Designing a nanobody against a MalT-like TPR protein

The target is a MalT-like TPR region domain-containing protein from Pentapetalae, possibly a single domain of it.

Target sequence: MNIRVYCSRAMGDSAAAINYFEESVEFLTKLPTDDLEITHALSVSLNKIGDLKYYDGDLQAARSYYLRLLGVRRDVIKNNSGVASQVIDIAVSLAKVADVDRILGKDDEAINGFQEAIKLLRVTISEIQRS

Starting nanobody, numbered sequentially along the chain: QVQLQESGGGLVQAGGSLRLSCAASGSISSILIAGWYRQAPGKQRELLASIYSGGITTYADSVKDRFTISRDNAKNTVYLQINSLKPEDTAVYYCNSLIRRGSNTIELYWGQGTQVTVSS

Predicted structure:
Amino acid sequence: MNIRVYCSRAMGDSAAAINYFEESVEFLTKLPTDDLEITHALSVSLNKIGDLKYYDGDLQAARSYYLRLLGVRRDVIKNNSGVASQVIDIAVSLAKVADVDRILGKDDEAINGFQEAIKLLRVTISEIQRS
Amino acid sequence: QVQLQESGGGLVQAGGSLRLSCAASGSISSILIAGWYRQAPGKQRELLASIYSGGITTYADSVKDRFTISRDNAKNTVYLQINSLKPEDTAVYYCNSLIRRGSNTIELYWGQGTQVTVSS
């Protein structure tokens, strides 16, 4: 699955890959938001689009998709305690936004985002210890 | 595949110093966040220091005057200098990092730990 997106980008056809994942996002957002398989698929698609935009140098678009990704991942755990992998996914999303903010010169936003990510990683320490 | 390896631990007398290293091996584009932690027997693992892209650092209040986090990007290595060591600093010390690979794949890695034992 990731190979298909990778091959499209390697062949210089990122617009086709972006269009594919945009159609998937459009379809998935019409489905129930409390279904974990649907939210996982949506997260994958948003992340892929964000990464393609990042690779293409469209940092404002990348930031927008990563913020949508962050929102989806936060919603997954807003009504439960969440497991370590879900919390780590949120921290990664924050780090992607923060890194784009840093490159764009939005230093205060970048620092705040990185600090929020670090805080989440501290919360998952006990579950990480068991692995 | 990326791996983190801690080193620099050992037995040291109170008042002494150690420099801990966390070396990342493998194909790495950059380190976004790195942290040093410790865990004493029967205790939760605590965050001691963090360093992130751009070079900003943060420290736990309990160690901020004695510990210094730094990094050498050419070696993909993050350091923790631990000075004025006390017996209560005895613990296994761990590092973690959020590491970018390829264009923008970001993953969390943990080291396996290095023992620091401070004798009185």

Every structure and binding effect described here is predicted by computation, not measured.

The first trial changes binder Arg100 to Val and Ser103 to Asp, both in the CDR3 loop. Arg100 forms a salt bridge with target Asp99, while Ser103 grazes target Tyr55. The variant ranks far lower than the starting design, which remains the current lead, and has no reliable bound model. Removing a positive charge and adding a negative one near an aspartate plausibly hurts.

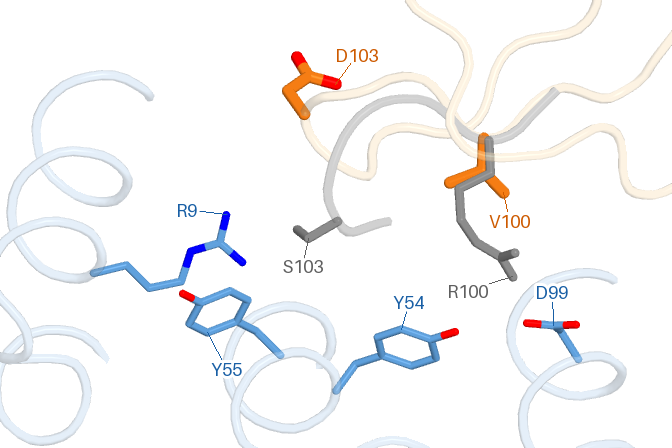
Arg100 to Val and Ser103 to Asp, with old side chains gray, new ones orange, and target Tyr54, Tyr55 and Asp99 blue. Dashes in these pictures mark polar contacts in a single prediction; the text goes by what most predictions agree on, which may be fewer bonds.

Trial 2 changes Leu32 to Tyr in CDR1, where the leucine rests against target Asp99. Predicted binding is much worse. No dependable pose emerges; the larger ring may be hard to accommodate in this particular design.

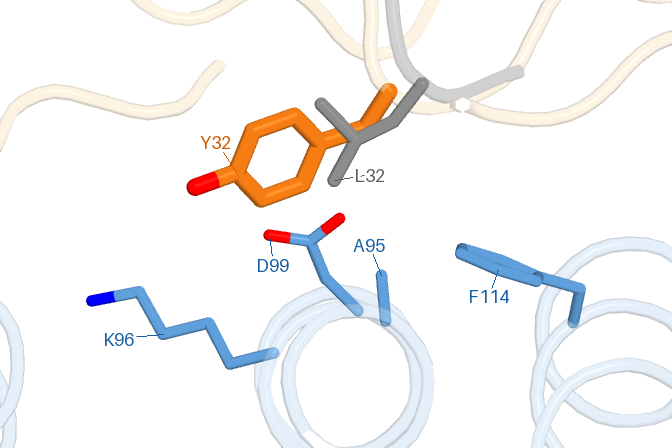
Leu32 to Tyr, with target Ala95, Lys96, Asp99 and Phe114.

Trial 3 combines Gly54 to Ser in CDR2 with Asn104 to Gly in CDR3. Gly54 brushes target Arg102; Asn104 contacts target Asp51 and hydrogen-bonds to target Tyr66. The pair ranks far lower. Its placement is uncertain, and neither substitution can be singled out.

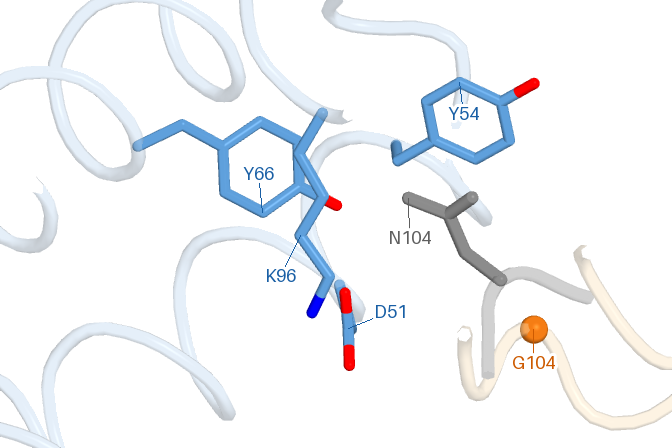
Asn104 to Gly, with target Asp51, Tyr54, Tyr66 and Lys96.

Trial 4 changes Leu98 to Asn and Arg100 to Phe in CDR3. The leucine lies against target Val92 and Leu121, and the arginine pairs with target Asp99. This variant is predicted to bind much worse and cannot be placed reliably. It probably suffers from losing both hydrophobic contact and a charge pair.

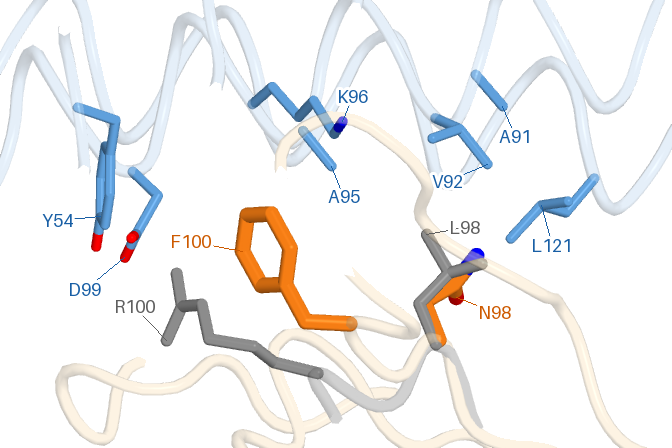
Leu98 to Asn and Arg100 to Phe, with target Val92, Asp99 and Leu121.

Trial 5 changes Glu107 to Gly, at a CDR3 position with no persistent target contact. It ranks far lower, leaving no trustworthy pose. The contacts do not explain this.

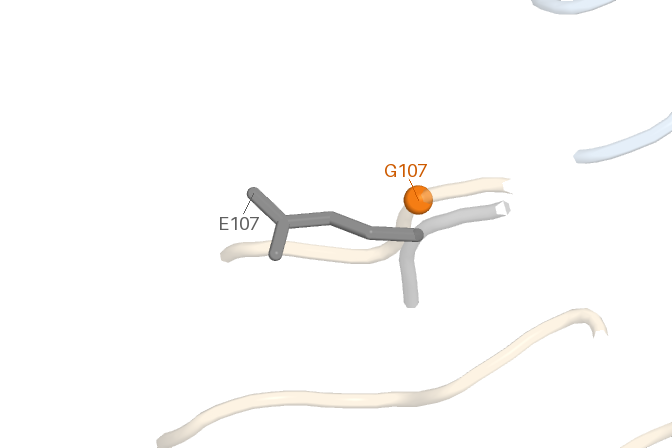
Glu107 to Gly, with no target residue close enough to draw.

Trial 6 changes Ile56 to Lys in CDR2, where the isoleucine touches target Ile111. The variant ranks higher and becomes the current lead. Lys56 keeps that contact and adds a salt bridge to target Asp108. Lysine likely suits this spot because its hydrocarbon stem covers a nonpolar neighbor while its charged tip reaches the acid.

The pose also shifts. Binder Leu32 and Tyr52 gain contact with target Arg102, and framework Arg45 gains a backbone hydrogen bond with target Arg122. Binder Ile33 leaves target Ile118, and binder Tyr37 and Arg45 leave target Ile125.

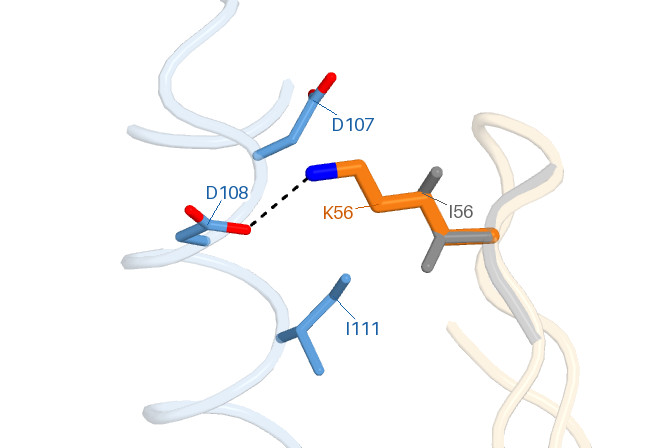
Ile56 to Lys, with target Asp107, Asp108 and Ile111.

Trial 7 changes Ser30 to Pro in CDR1, and Arg100 to Phe and Glu107 to Asn in CDR3. Ser30 skims target Arg102, Arg100 now bonds with target Tyr54 as well as Asp99, and Glu107 has no regular partner. The result ranks far lower. In a shifted pose, Phe100 lies against target Ala95 and Asp99, while Pro30 and Asn107 make no lasting contact. A phenyl ring cannot replace the salt bridge, which may explain part of the drop.

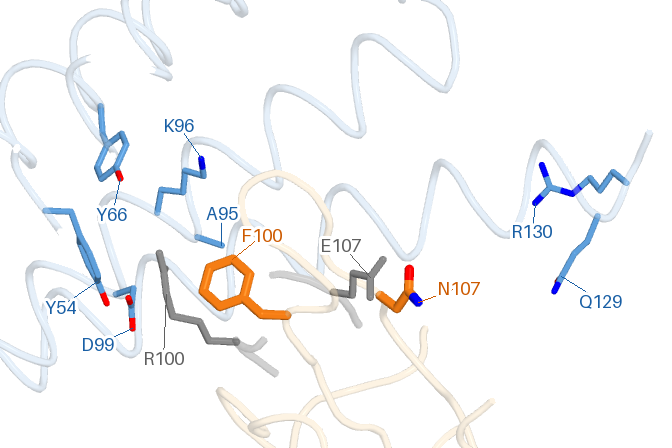
Arg100 to Phe and Glu107 to Asn, with target Tyr54, Ala95, Lys96 and Asp99.

Trial 8 changes binder Leu32 to Tyr, along with Gly102 to Arg and Asn104 to Gly in CDR3. Leu32 now touches target Arg102 and Phe114, Gly102 has no stable contact, and Asn104 only grazes target Asp51 and Lys96. The combination is predicted to bind better, and all three substitutions enter the current lead. Tyr32 keeps the leucine's contacts and hydrogen-bonds to target Asp99. The binder's new Arg102 finds no steady partner, and Gly104 brushes target Tyr55. Binder Arg100 moves its hydrogen bond from target Tyr54 to Tyr55, and binder Ile33 regains target Ile118. The tyrosine's added bond may help, but the same substitution ranks far lower in trial 2, so its value seems to depend on the shifted pose or the accompanying changes.

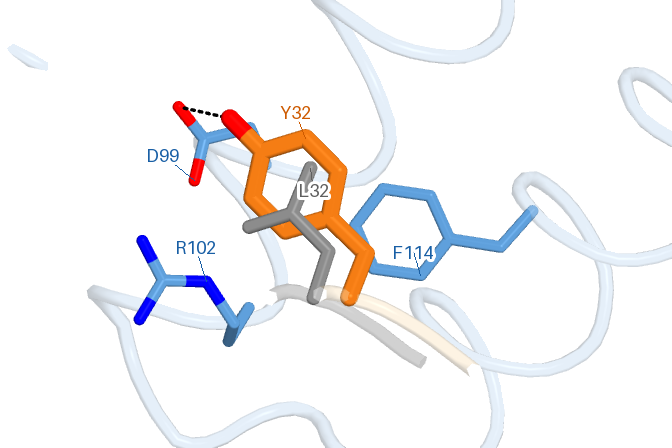
Leu32 to Tyr, with target Asp99, Arg102 and Phe114.

Trial 9 changes binder Tyr32 to Glu, Ile33 to His and Arg100 to Ile. Tyr32 and Arg100 both bond with target Asp99, while Ile33 in CDR1 covers target Ile111, Phe114 and Ile118. The variant ranks far lower, with no convincing pose. Likely costs include an acid facing Asp99, the lost salt bridge, and a polar ring on a hydrophobic patch.

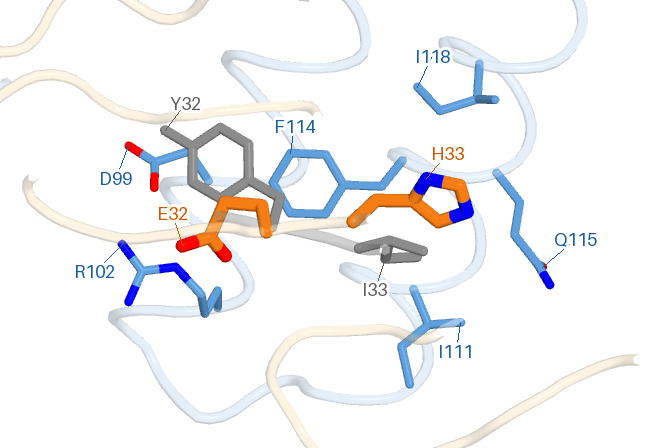
Tyr32 to Glu and Ile33 to His, with target Asp99, Ile111, Phe114 and Ile118.

Trial 10 pairs binder Tyr32 to Gln with Leu98 to Ile. The tyrosine contacts target Asp99, Arg102 and Phe114, and the leucine now sits on target Phe114 and Ile118. Predicted binding is much worse, and the complex is uncertain. Losing the aromatic ring or moving the aliphatic branch nearer the backbone could spoil the fit around Phe114.

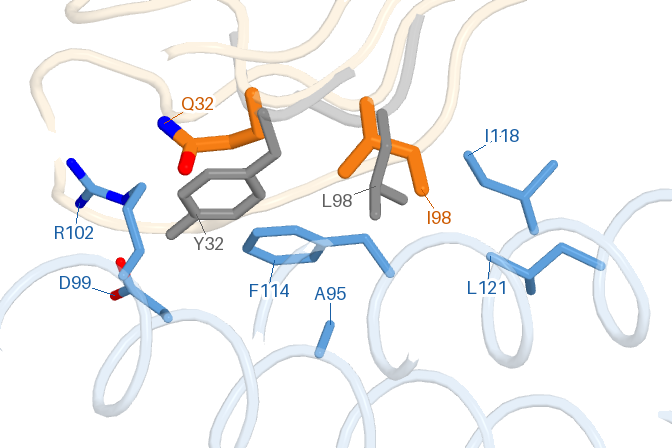
Leu98 to Ile and Tyr32 to Gln, with target Asp99, Phe114 and Ile118.

Trial 11 changes only binder Leu98 to Pro, at that same contact with target Phe114 and Ile118. It ranks far lower and yields no reliable model. Proline has less reach and restricts the backbone, so it may both uncover the patch and distort the base of CDR3.

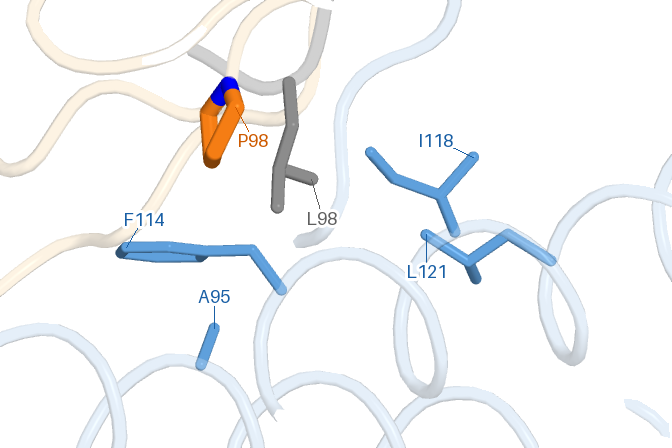
Leu98 to Pro, with target Ala95, Phe114, Ile118 and Leu121.

Trial 12 changes Thr105 to Gln, at a CDR3 position without consistent target contact. The variant ranks about the same, so the current lead keeps threonine. Glutamine finds no partner either, which probably explains why this polar exchange matters little.

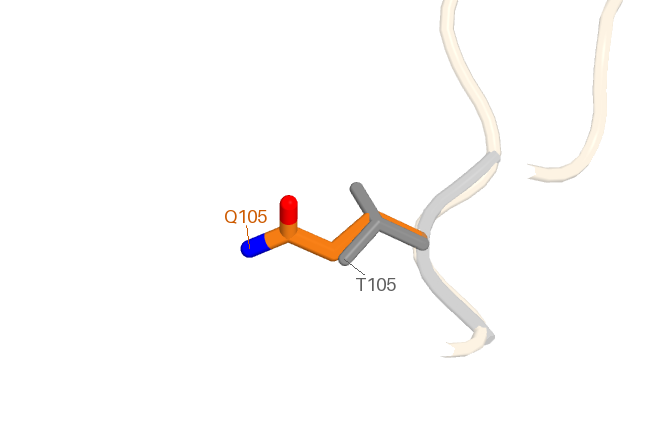
Thr105 to Gln, with no target residue near enough to show.

Trial 13 changes Leu108 to Glu in CDR3, where the leucine nestles against target Ile118, Leu121 and Arg122. Binding is predicted to be much worse, and no pose is well supported. Despite the nearby arginine, burying a carboxylate among hydrophobic side chains is probably costly.

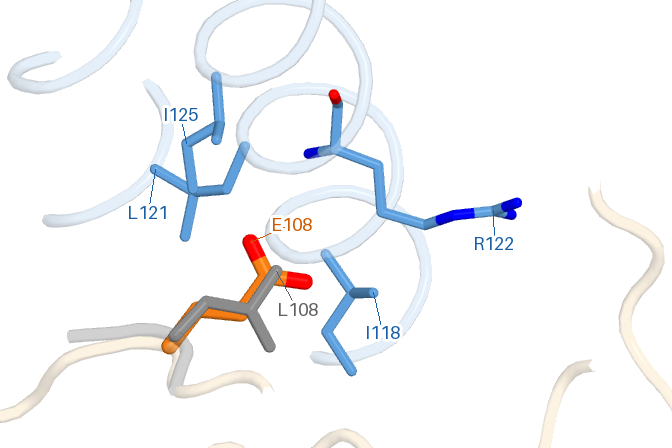
Leu108 to Glu, with target Ile118, Leu121, Arg122 and Ile125.

Trial 14 changes binder Tyr32 to Leu, Tyr52 to Leu and Arg100 to Leu. Tyr32 and Arg100 engage target Asp99. Tyr52 in CDR2 hydrogen-bonds to target Asp107 and contacts target Arg102, Ala110, Ile111 and Phe114. The variant ranks far lower, with no clear placement. Leucine can make none of these polar bonds, a likely cause, though the separate costs are unknown.

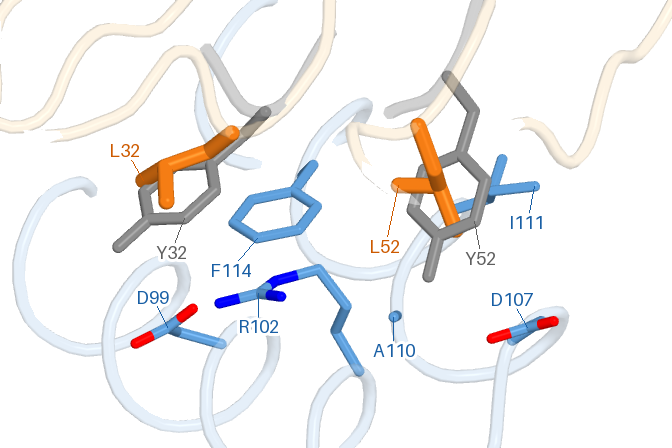
Tyr52 to Leu and Tyr32 to Leu, with target Asp99, Arg102, Asp107 and Phe114.

Trial 15 changes Lys56 to Asn in CDR2 and Ile106 to Trp in CDR3. Lys56 pairs with target Asp108, and Ile106 touches target Ala95 and Lys96. This design is predicted to bind much worse, and its pose is unresolved. The lost charge, the bulky indole, or both may be responsible.

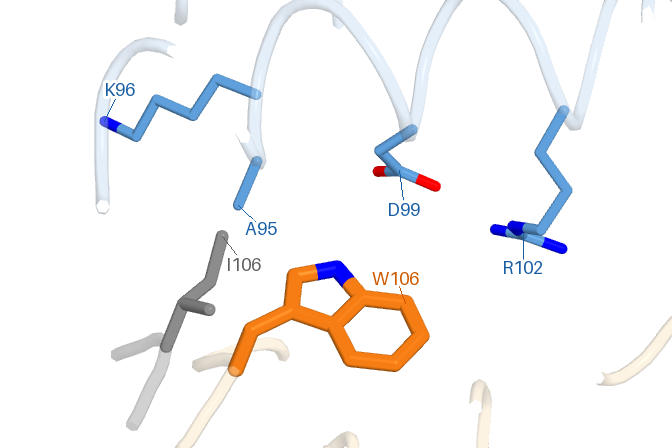
Ile106 to Trp, with target Ala95, Lys96, Asp99 and Arg102.

Trial 16 changes binder Ile33 to Thr, Ser53 to Gly and Ile106 to Tyr. Ile33 covers the patch around target Phe114, Ser53 in CDR2 grazes target Arg102, and Ile106 meets target Ala95 and Lys96. The set ranks far lower and lacks a dependable model. Threonine may be too small and polar, glycine too flexible, or tyrosine too large.

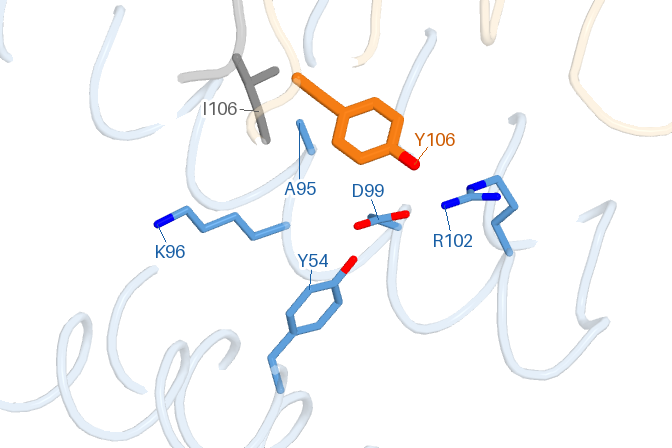
Ile106 to Tyr, with target Tyr54, Ala95, Lys96 and Asp99.

Trial 17 changes binder Tyr32 to Leu, Arg100 to Gly and Gly104 to Glu. The first two residues bond with target Asp99, and the third brushes target Tyr55. Predicted binding is much worse. Leu32 still touches target Arg102 and Phe114, but Gly100 has no stable contact. Glu104 makes a backbone hydrogen bond with target Lys96, and binder Arg101 gains bonds to target Asp51 and Tyr66. These apparently cannot offset the losses at target Asp99 and between binder Ile33 and target Ile118.

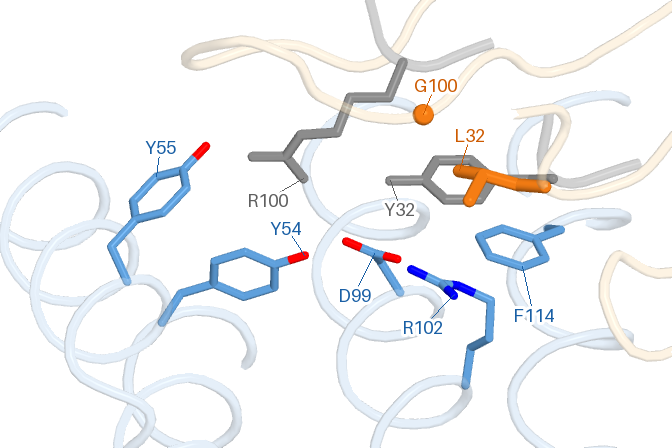
Tyr32 to Leu and Arg100 to Gly, with target Tyr55, Asp99, Arg102 and Phe114.

Trial 18 changes binder Ile33 to Leu and Glu107 to Gly. Ile33 contacts target Ile111, Phe114 and Ile118, while Glu107 has no regular partner. The variant ranks higher and becomes the current lead. Leu33 keeps Phe114 and Ile118 but trades Ile111 for target Gln115, and binder Leu108 gains target Ile125. Gly107 makes no steady contact. Leucine may fit the patch better, yet neither substitution is isolated here, and trial 5 suggests that the glycine's effect depends on its context.

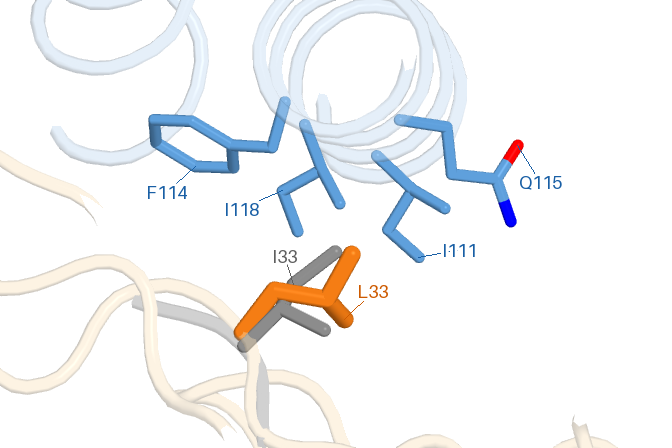
Ile33 to Leu, with target Ile111, Phe114, Gln115 and Ile118.

This design is the best overall and ranks far higher than the start. It carries Leu32 to Tyr, Ile33 to Leu, Ile56 to Lys, Gly102 to Arg, Asn104 to Gly and Glu107 to Gly, and its interface is modelled with confidence.

Final sequence: QVQLQESGGGLVQAGGSLRLSCAASGSISSIYLAGWYRQAPGKQRELLASIYSGGKTTYADSVKDRFTISRDNAKNTVYLQINSLKPEDTAVYYCNSLIRRRSGTIGLYWGQGTQVTVSS

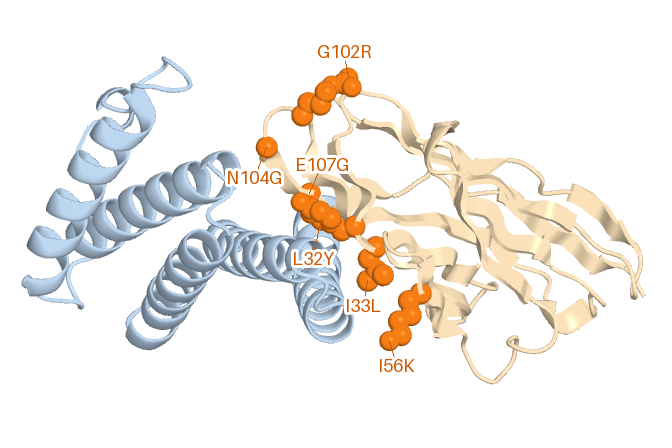
The whole final complex, with the target pale blue, the binder pale orange, and side chains that differ from the start as orange spheres.

The predictions favor a hydrophobic center bordered by matched polar groups. Binder leucines 33, 98 and 108 together cover target Phe114, Ile118, Leu121 and Ile125, while framework Tyr37 and Trp110 rest against target Arg122. The target's aspartates are met by positive charges or tyrosine hydroxyls: binder Arg100 and Tyr32 at Asp99, binder Tyr52 at Asp107, and binder Lys56 at Asp108. Only Lys56 is shown to improve the ranking on its own.

The predictions disfavor an acid at binder position 108 and proline at 98. Every variant that removes binder Arg100, puts a polar residue at 33 or puts a large aromatic at 106 also ranks far lower, although each carries other substitutions. Keeping that arginine, with aliphatic side chains at 33 and 106, is the better-supported choice.